# An antibody Fv against an ArsR family regulator

How does an antibody hold a surface that carries both charges side by side? The site on this regulatory ArsR family protein from Actinomycetes mixes arginines, acidic residues and small hydrophobic patches, so a charge that suits one neighbour may repel the next.

The target: MNPAGVDPFDELAATWFKGLAEPNRVSIVRHLLSGEHRVTDLVEHVGLAQSTVSAHVAVLRRAGMLSSHVHGRATYYALAHPDEIRALLDLVPRGHDASH

The starting Fv: VH: EVQLQESGPSLVKPSQTLSLTCSVTGDSISKRGWSWIRKFPGNKLEYMGYILSSGGTLYHPSLKSRISITRDTSKNQYYLQLNSVTTEDTATYYCARMSLDYWGQGTSVTVSS VL: DIVLTQSPATLSVTPGDSVSLSCRASQSVSSELHWYQQKSHESPRLLIKYASTLDSGIPSRFSGSGSGTDFTLSINSVETEDFGMYFCQQDYGQPYTFGGGTKLEIK

Folding the sequences together gives this model.
């Protein structure tokens, strides 16, 4: 029963999935499975402009997928839920589109 | 320091259920995912599946009809059940953190009449 | 299933030699390839994660390289404690798989 409108879990889940609904953000989260990185490290990985990478990081952080800490003058990002990200990626069917 | 220890029977008869326990110290099982892996005679390793902090599971397709991974967070333990075993399930069974950075010692299980 | 083929099956060396162990994947696994050491009667020990990152506490004589389908574990100046089995493992796609192993043994 949803007496007050959209179930809060449905909103949380939608925000979570929207965080991964972009190929560069998927690439960023897969890279973060290896450990924490600064934005400049992520720029090297995806090869996009730093402002674009920073915008993707902001989307992922707002979705609750990232944790951060400051070391010196740099902010390092890590996955807040690395096992769950790994599991979501595991569920993606890999063999259905052989044309690519 | 994270430590894992497998326990359970070393001998199981064909058609029975193999039940193993992994006891974890130095980490809370409710906060991360945990795996079972086995090594067959001849050094062949097989990833069996995992259980997430949410309780969700994922199993190797060849085991899906026979395997169950469960947990008891109050005991900080998680479990393997493998139903309808045959001699081909004879192996050393390991529990491990899902990132496979910490492993138990392994427990040898023989399936034999 | 993604098959990981390790070669050679056995590598006989004298302590102090430098060696390379190969792991080839049947399809790209990107950089999601990990290396483990297993000594007799012990559990596997993570050495290298994500192709090239040393796990905490692993000696710097171990290194890893490669991406896609071809990966190498290198040991610079083998020590007596390094003899044993070495496995590669991928978690790029389910089911996760291990290579058949390379046995590093004393010549």
């Amino acid at each position: 029963m949803n007496p007050a409108g959209v179930d809060p879990f449905d909103e949380l889940a939608a925000t979570w999935f929207k965080g991964l609904a972009e190929p560069n953000r998927v690439s960023i989260v897969r890279h973060l499975l290896s450990g924490e990185h600064r934005v400049t490290d992520l720029v090297e990985h995806v090869g996009l402009a730093q402002s674009t990478v920073s915008a993707h990081v902001a989307v992922l952080r707002r979705a609750g997928m990232l944790s951060s800490h400051v070391h010196g003058r740099a902010t390092y990002y890590a996955l807040a839920h690395p096992d769950e990200i790994r599991a979501l990626l595991d569920l993606v069917p890999r063999g259905h589109d052989a044309s690519h | 320091e994270v430590q894992l220890q497998e326990s359970g029977p070393s001998l199981v008869k064909p058609s029975q259920t193999l039940s193993l326990t992994c006891s974890v110290t130095g980490d809370s099982i409710s906060k991360r995912g945990w795996s079972w892996i086995r090594k067959f005679p001849g050094n062949k390793l097989e990833y069996m599946g995992y259980i997430l902090s949410s309780g969700g599971t994922l199993y190797h397709p060849s085991l899906k009809s026979r395997i169950s991974i469960t947990r008891d967070t109050s005991k900080n333990q998680y479990y393997l059940q493998l139903n309808s075993v045959t001699t081909e399930d004879t192996a050393t069974y390991y529990c491990a953190r899902m990132s496979l950075d910490y492993w138990g010692q392994g427990t040898s299980v023989t399936v034999s009449s | 299933d993604i098959v990981l083929t390790q070669s050679p099956a056995t590598l006989s060396v004298t302590p102090g030699d430098s060696v390379s162990l190969s792991c080839r994947a049947s399809q790209s696994v990107s950089s999601e390839l990990h290396w483990y050491q297993q000594k007799s009667h012990e559990s596997p020990r993570l050495l290298i994660k994500y192709a090239s990152t040393l796990d905490s506490g692993i000696p710097s004589r171990f290194s890893g390289s490669g991406s896609g389908t071809d990966f190498t574990l290198s040991i610079n100046s083998v020590e007596t404690e390094d003899f044993g089995m070495y496995f590669c493992q991928q978690d790029y796609g389910q089911p996760y798989t291990f290579g058949g192993g390379t046995k590093l043994e004393i010549k």

Numbering runs sequentially along each chain. Binder residues are marked VH or VL, and all others are the target's. Every structure and binding change here is computed, not measured. Each variant is built on and compared with the reference, the best design so far.

## VH and the target's helix

True or false: tryptophan in place of VH Tyr50 would boost affinity. False; predicted affinity drops sharply. The tyrosine, in CDR-H2, rests against Ala87 and hydrogen-bonds to Asp90, whereas the variant cannot be placed reliably. The indole may be too bulky, or its donor badly positioned.

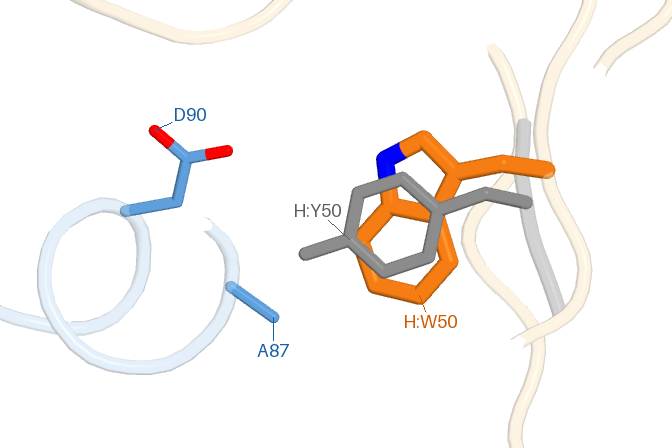
Tryptophan in place of VH Tyr50 near Ala87 and Asp90, with the old side chain gray, the new one orange and target residues blue. Each close-up shows one of several predicted models, with close polar atoms joined by dashes; a bond that most other predictions lack is treated as absent in the text.

Would phenylalanine in place of VH Tyr50 make a stronger or a weaker candidate? Much weaker, the model says, again without a trustworthy pose. Only the hydroxyl is gone, so bulk cannot explain both results. The hydrogen bond to Asp90 is the likelier common need.

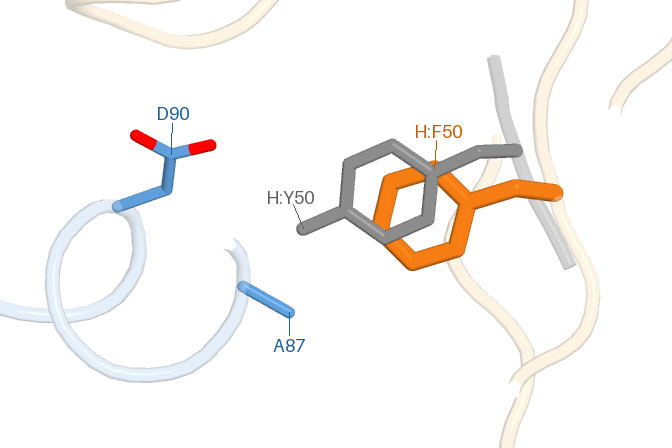
Phenylalanine in place of VH Tyr50, with Ala87 and Asp90.

True or false: tryptophan in place of VH Arg32, histidine in place of VH Leu52 and methionine in place of VH Leu58 strengthen binding. False; predicted binding gets far weaker, and the pose is uncertain. VH Arg32 only grazes Asp83, and VH Leu58 grazes Asp90 and Leu91. VH Leu52 lies against Asp83 and Ala87, where a polar ring may fit poorly, but the three effects cannot be separated.

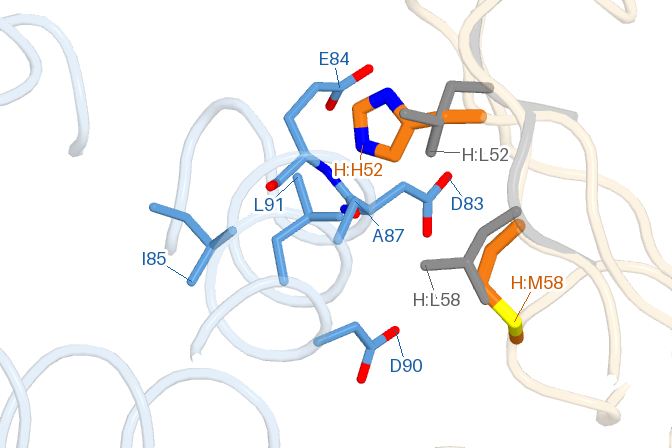
Histidine in place of VH Leu52 and methionine in place of VH Leu58, overlaid on the reference pose near Asp83, Ala87, Asp90 and Leu91.

## The CDR3 loops and the target's arginines

Would aspartate in place of VL Glu32, glutamate in place of VL Gly93 and histidine in place of VL Tyr96 tighten or loosen the grip? Tighten it, by prediction, and this variant becomes the reference. VL Asp32 keeps the salt bridges to Arg30 and Arg86. Where glycine hardly reached the target, VL Glu93 pairs with Arg94 and hydrogen-bonds to His96. VL His96 retains the bond to Asp90 but not the tyrosine's packing on Arg86, and VL Tyr50 loses a bond to the Leu33 backbone. The new acid beside a basic loop plausibly helps, though it is not tested alone.

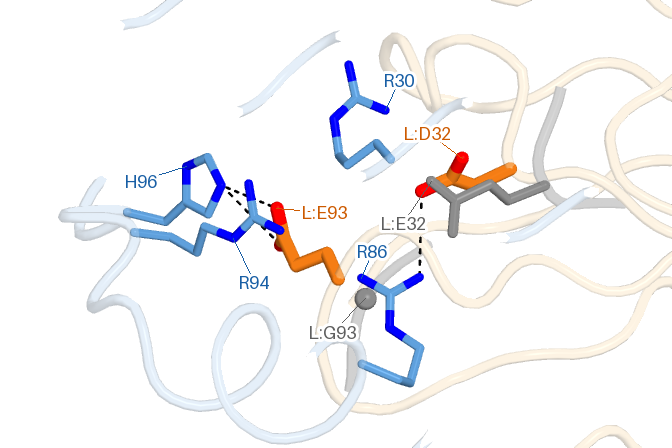
Aspartate in place of VL Glu32 and glutamate in place of VL Gly93, with Arg30, Arg86, Arg94 and His96.

What does glutamate in place of VL Asp91 do to the strength of the complex? It strengthens the modelled complex, and we carry it forward. Both acids lie against Arg86, making a salt bridge and a backbone hydrogen bond, so the contacts do not explain the gain. Perhaps the extra methylene allows a more relaxed geometry.

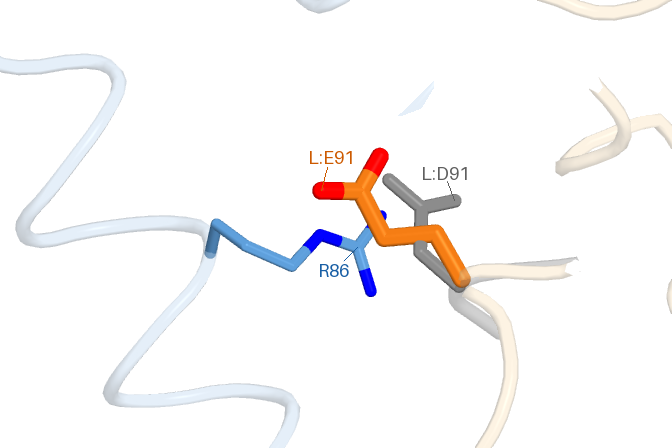
Glutamate in place of VL Asp91, with Arg86.

True or false: aspartate in place of VH Met98, threonine in place of VL Glu93 and tyrosine in place of VL His96 would raise affinity. False; computed affinity falls steeply, with no dependable pose. In the reference, VH Met98 covers Asp83 and Arg86, VL Glu93 leans on Arg94, and VL His96 bonds to Asp90. An aspartate near Arg86 looks attractive, but it would also sit by Asp83, and repulsion there may contribute.

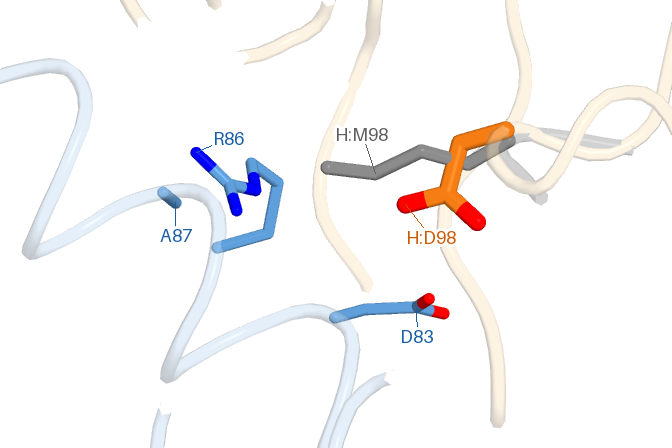
Aspartate in place of VH Met98, overlaid on the reference pose with Asp83, Arg86 and Ala87.

Would glycine in place of VH Ser99, phenylalanine in place of VL Tyr92 and arginine in place of VL Gln94 make a stronger or a weaker candidate? Stronger, the prediction suggests, so this is our new reference. VH Gly99 brushes Arg86, where serine had no stable contact. VL Phe92 keeps a backbone hydrogen bond to the target's Arg94, and VL Arg94 packs against Asp90 as glutamine did, now with a complementary charge.

Elsewhere, VH Arg32 gains a salt bridge to Asp83 while approaching the like-charged Arg86. That arginine loses its salt bridge to VL Asp32, and its packing and backbone bond with VL Glu91. With the interface rearranging, no single mutation can take the credit.

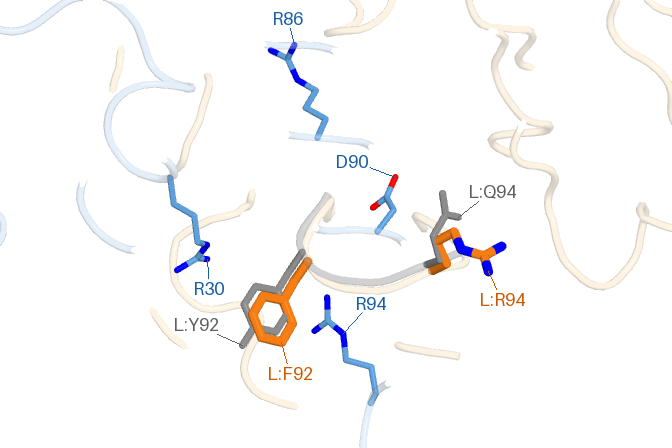
Phenylalanine in place of VL Tyr92 and arginine in place of VL Gln94, with the target's Arg30, Arg86, Asp90 and Arg94.

## The Leu33 patch and its charged neighbours

True or false: arginine in place of VH Leu52, phenylalanine in place of VH Gly99 and serine in place of VL Tyr50 strengthen binding. False; binding is predicted to be far weaker, and no convincing pose emerges. Serine probably cannot cover Leu33 and Ser34 as the CDR-L2 tyrosine does. The other mutations bring a charge toward Ala87 and bulk toward Arg86, so the cause stays open.

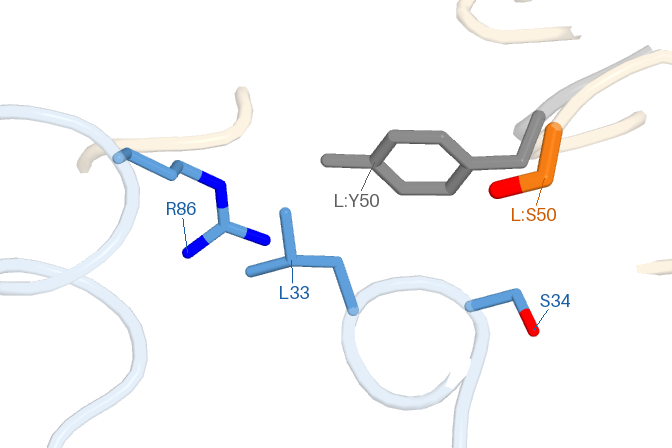
Serine in place of VL Tyr50, overlaid on the reference pose with Leu33, Ser34 and Arg86.

Would histidine in place of VH Arg32, tryptophan in place of VH Gly99 and glutamate in place of VL Ser30 tighten or loosen the grip? Loosen it greatly, in the model. Yet the tryptophan packs against Leu33, Pro82, Asp83 and Arg86 and hydrogen-bonds to Asp83. VL Glu30 turns a hydrogen bond with Arg30 into a salt bridge, and VL Arg94 bonds to the Asp90 backbone. Against that, VH His32 gives up the Asp83 salt bridge and VL Thr53 leaves Ser34. These losses may matter; added contacts do not guarantee a better prediction.

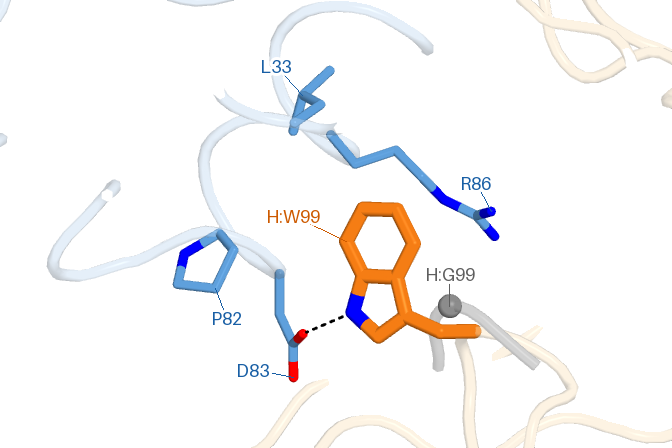
Tryptophan in place of VH Gly99, with Leu33, Pro82, Asp83 and Arg86.

What do tyrosine in place of VH Gly99, asparagine in place of VL Ser30 and glutamate in place of VL Tyr50 do to the complex? They weaken it markedly, by computation, leaving the pose in doubt. Another ring may crowd Arg86, VL Ser30's bond to Arg30 is at risk, and a carboxylate seems a poor cover for Leu33.

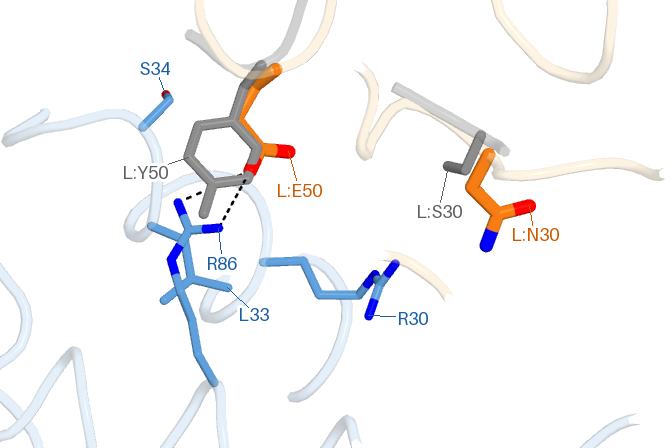
Glutamate in place of VL Tyr50 and asparagine in place of VL Ser30, with Arg30, Leu33, Ser34 and Arg86.

True or false: lysine in place of VH Arg32, aspartate in place of VH Met98 and isoleucine in place of VL Glu93 would boost affinity. False; expected affinity goes far down, with no reliable placement. Lysine keeps the charge facing Asp83, but aspartate again brings an acid there. Isoleucine cannot make VL Glu93's side-chain hydrogen bond to the target's His96, and offers Arg94 no countercharge.

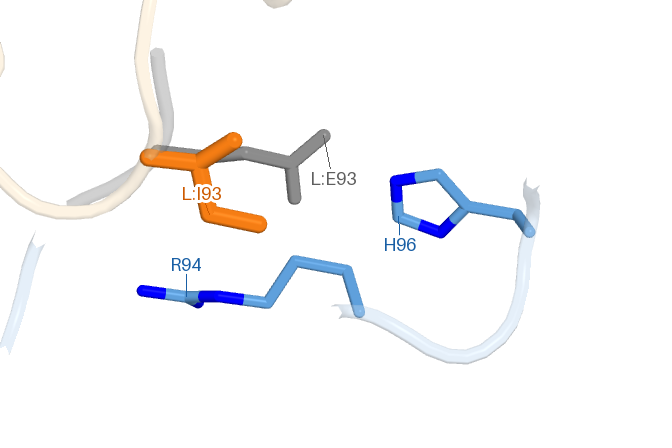
Isoleucine in place of VL Glu93, overlaid on the reference pose with the target's Arg94 and His96.

## Across the VH and VL contacts

Would lysine in place of VH Arg32, histidine in place of VH Met98 and glutamine in place of VL Tyr50 make a stronger or a weaker candidate? Far weaker, as modelled. The histidine and glutamine keep their predecessors' packing partners, and hydrogen bonds appear from VH His98 to Asp83 and from VL Arg94 to the Asp90 backbone. The lysine, however, scarcely reaches Asp83. Its lost salt bridge may count, suggesting that charge alone does not replace arginine's reach.

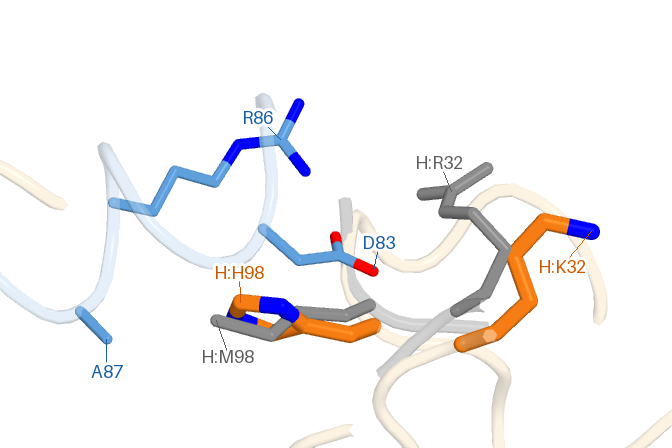
Histidine in place of VH Met98 and lysine in place of VH Arg32, with Asp83, Arg86 and Ala87.

True or false: valine in place of VH Tyr50, glutamine in place of VL Tyr50 and lysine in place of VL Arg94 strengthen binding. False; predicted binding weakens greatly and the pose is unresolved. Two mutations alter residues touching Asp90, and the other removes the ring over Leu33 and Ser34. Losing the VH hydroxyl could suffice, judging by the earlier phenylalanine.

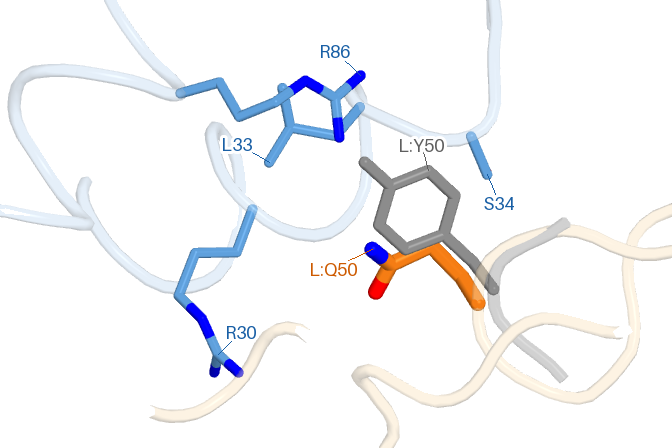
Glutamine in place of VL Tyr50, with Arg30, Leu33, Ser34 and Arg86.

Would asparagine in place of VH Leu52, aspartate in place of VH Met98 and tryptophan in place of VL Tyr50 tighten or loosen the grip? Loosen it a great deal, the model predicts, without settling on a pose. Both nonpolar VH side chains against Asp83 become polar, which may spoil the packing, while the ring over Leu33 grows.

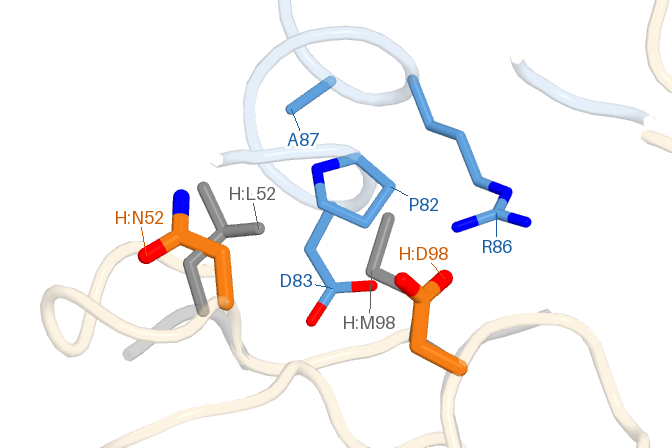
Aspartate in place of VH Met98 and asparagine in place of VH Leu52, overlaid on the reference pose with Pro82, Asp83, Arg86 and Ala87.

What do isoleucine in place of VH Gly33, arginine in place of VL Tyr50 and isoleucine in place of VL Phe92 do to the complex? They substantially weaken its predicted strength. VH Ile33 keeps the backbone bond to Asp83 and adds packing, but VH Leu52 comes away from Asp83 and Ala87. VL Arg50 still covers Leu33 and Ser34 and bonds to the Arg30 backbone, at the price of like charges close together. VL Ile92 loses the backbone bond to the target's Arg94 and only skims Arg30. These costs apparently outweigh the gains, which include a VL Glu93 salt bridge to Arg94 and VH Arg32 no longer crowding Arg86.

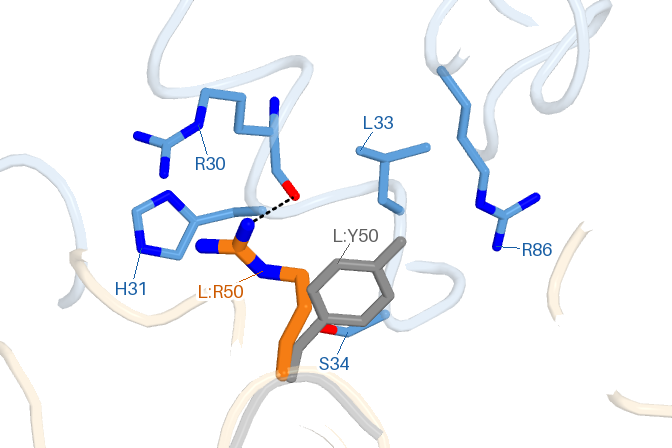
Arginine in place of VL Tyr50, with Arg30, His31, Leu33, Ser34 and Arg86.

## What the target asks of a binder

The best design is the reference carrying VH Gly99 and VL Asp32, Glu91, Phe92, Glu93, Arg94 and His96. It is predicted to bind far better than the start, with a confidently modelled interface.

Its sequence: VH: EVQLQESGPSLVKPSQTLSLTCSVTGDSISKRGWSWIRKFPGNKLEYMGYILSSGGTLYHPSLKSRISITRDTSKNQYYLQLNSVTTEDTATYYCARMGLDYWGQGTSVTVSS VL: DIVLTQSPATLSVTPGDSVSLSCRASQSVSSDLHWYQQKSHESPRLLIKYASTLDSGIPSRFSGSGSGTDFTLSINSVETEDFGMYFCQQEFERPHTFGGGTKLEIK

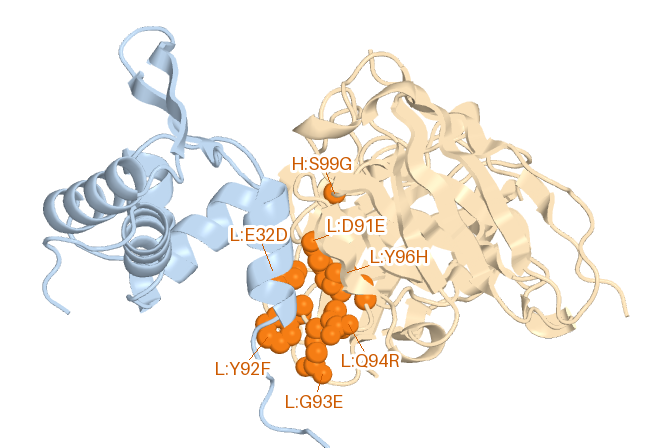
The final complex, with the target pale blue, the binder pale orange and side chains that differ from the start as orange spheres.

The predictions favor acids facing the target's basic residues: VL Asp32 at Arg30, VL Glu91 at Arg86, and VL Glu93 at Arg94 and His96. Around Asp90 they favor hydrogen bonds from VH Tyr50 and VL His96, with VL Arg94 alongside. Asp83 takes a salt bridge from VH Arg32, a backbone bond from VH Gly33 and nonpolar packing from VH Leu52 and Met98, while VL Tyr50 covers Leu33 and Ser34.

Single mutations support only tyrosine at VH 50 and glutamate over aspartate at VL 91. More tentatively, since these changes come in groups, the predictions favor avoiding an acid at VH 98, large rings at VH 99, polar residues at VH 52, and replacement of VH Arg32 or VL Tyr50.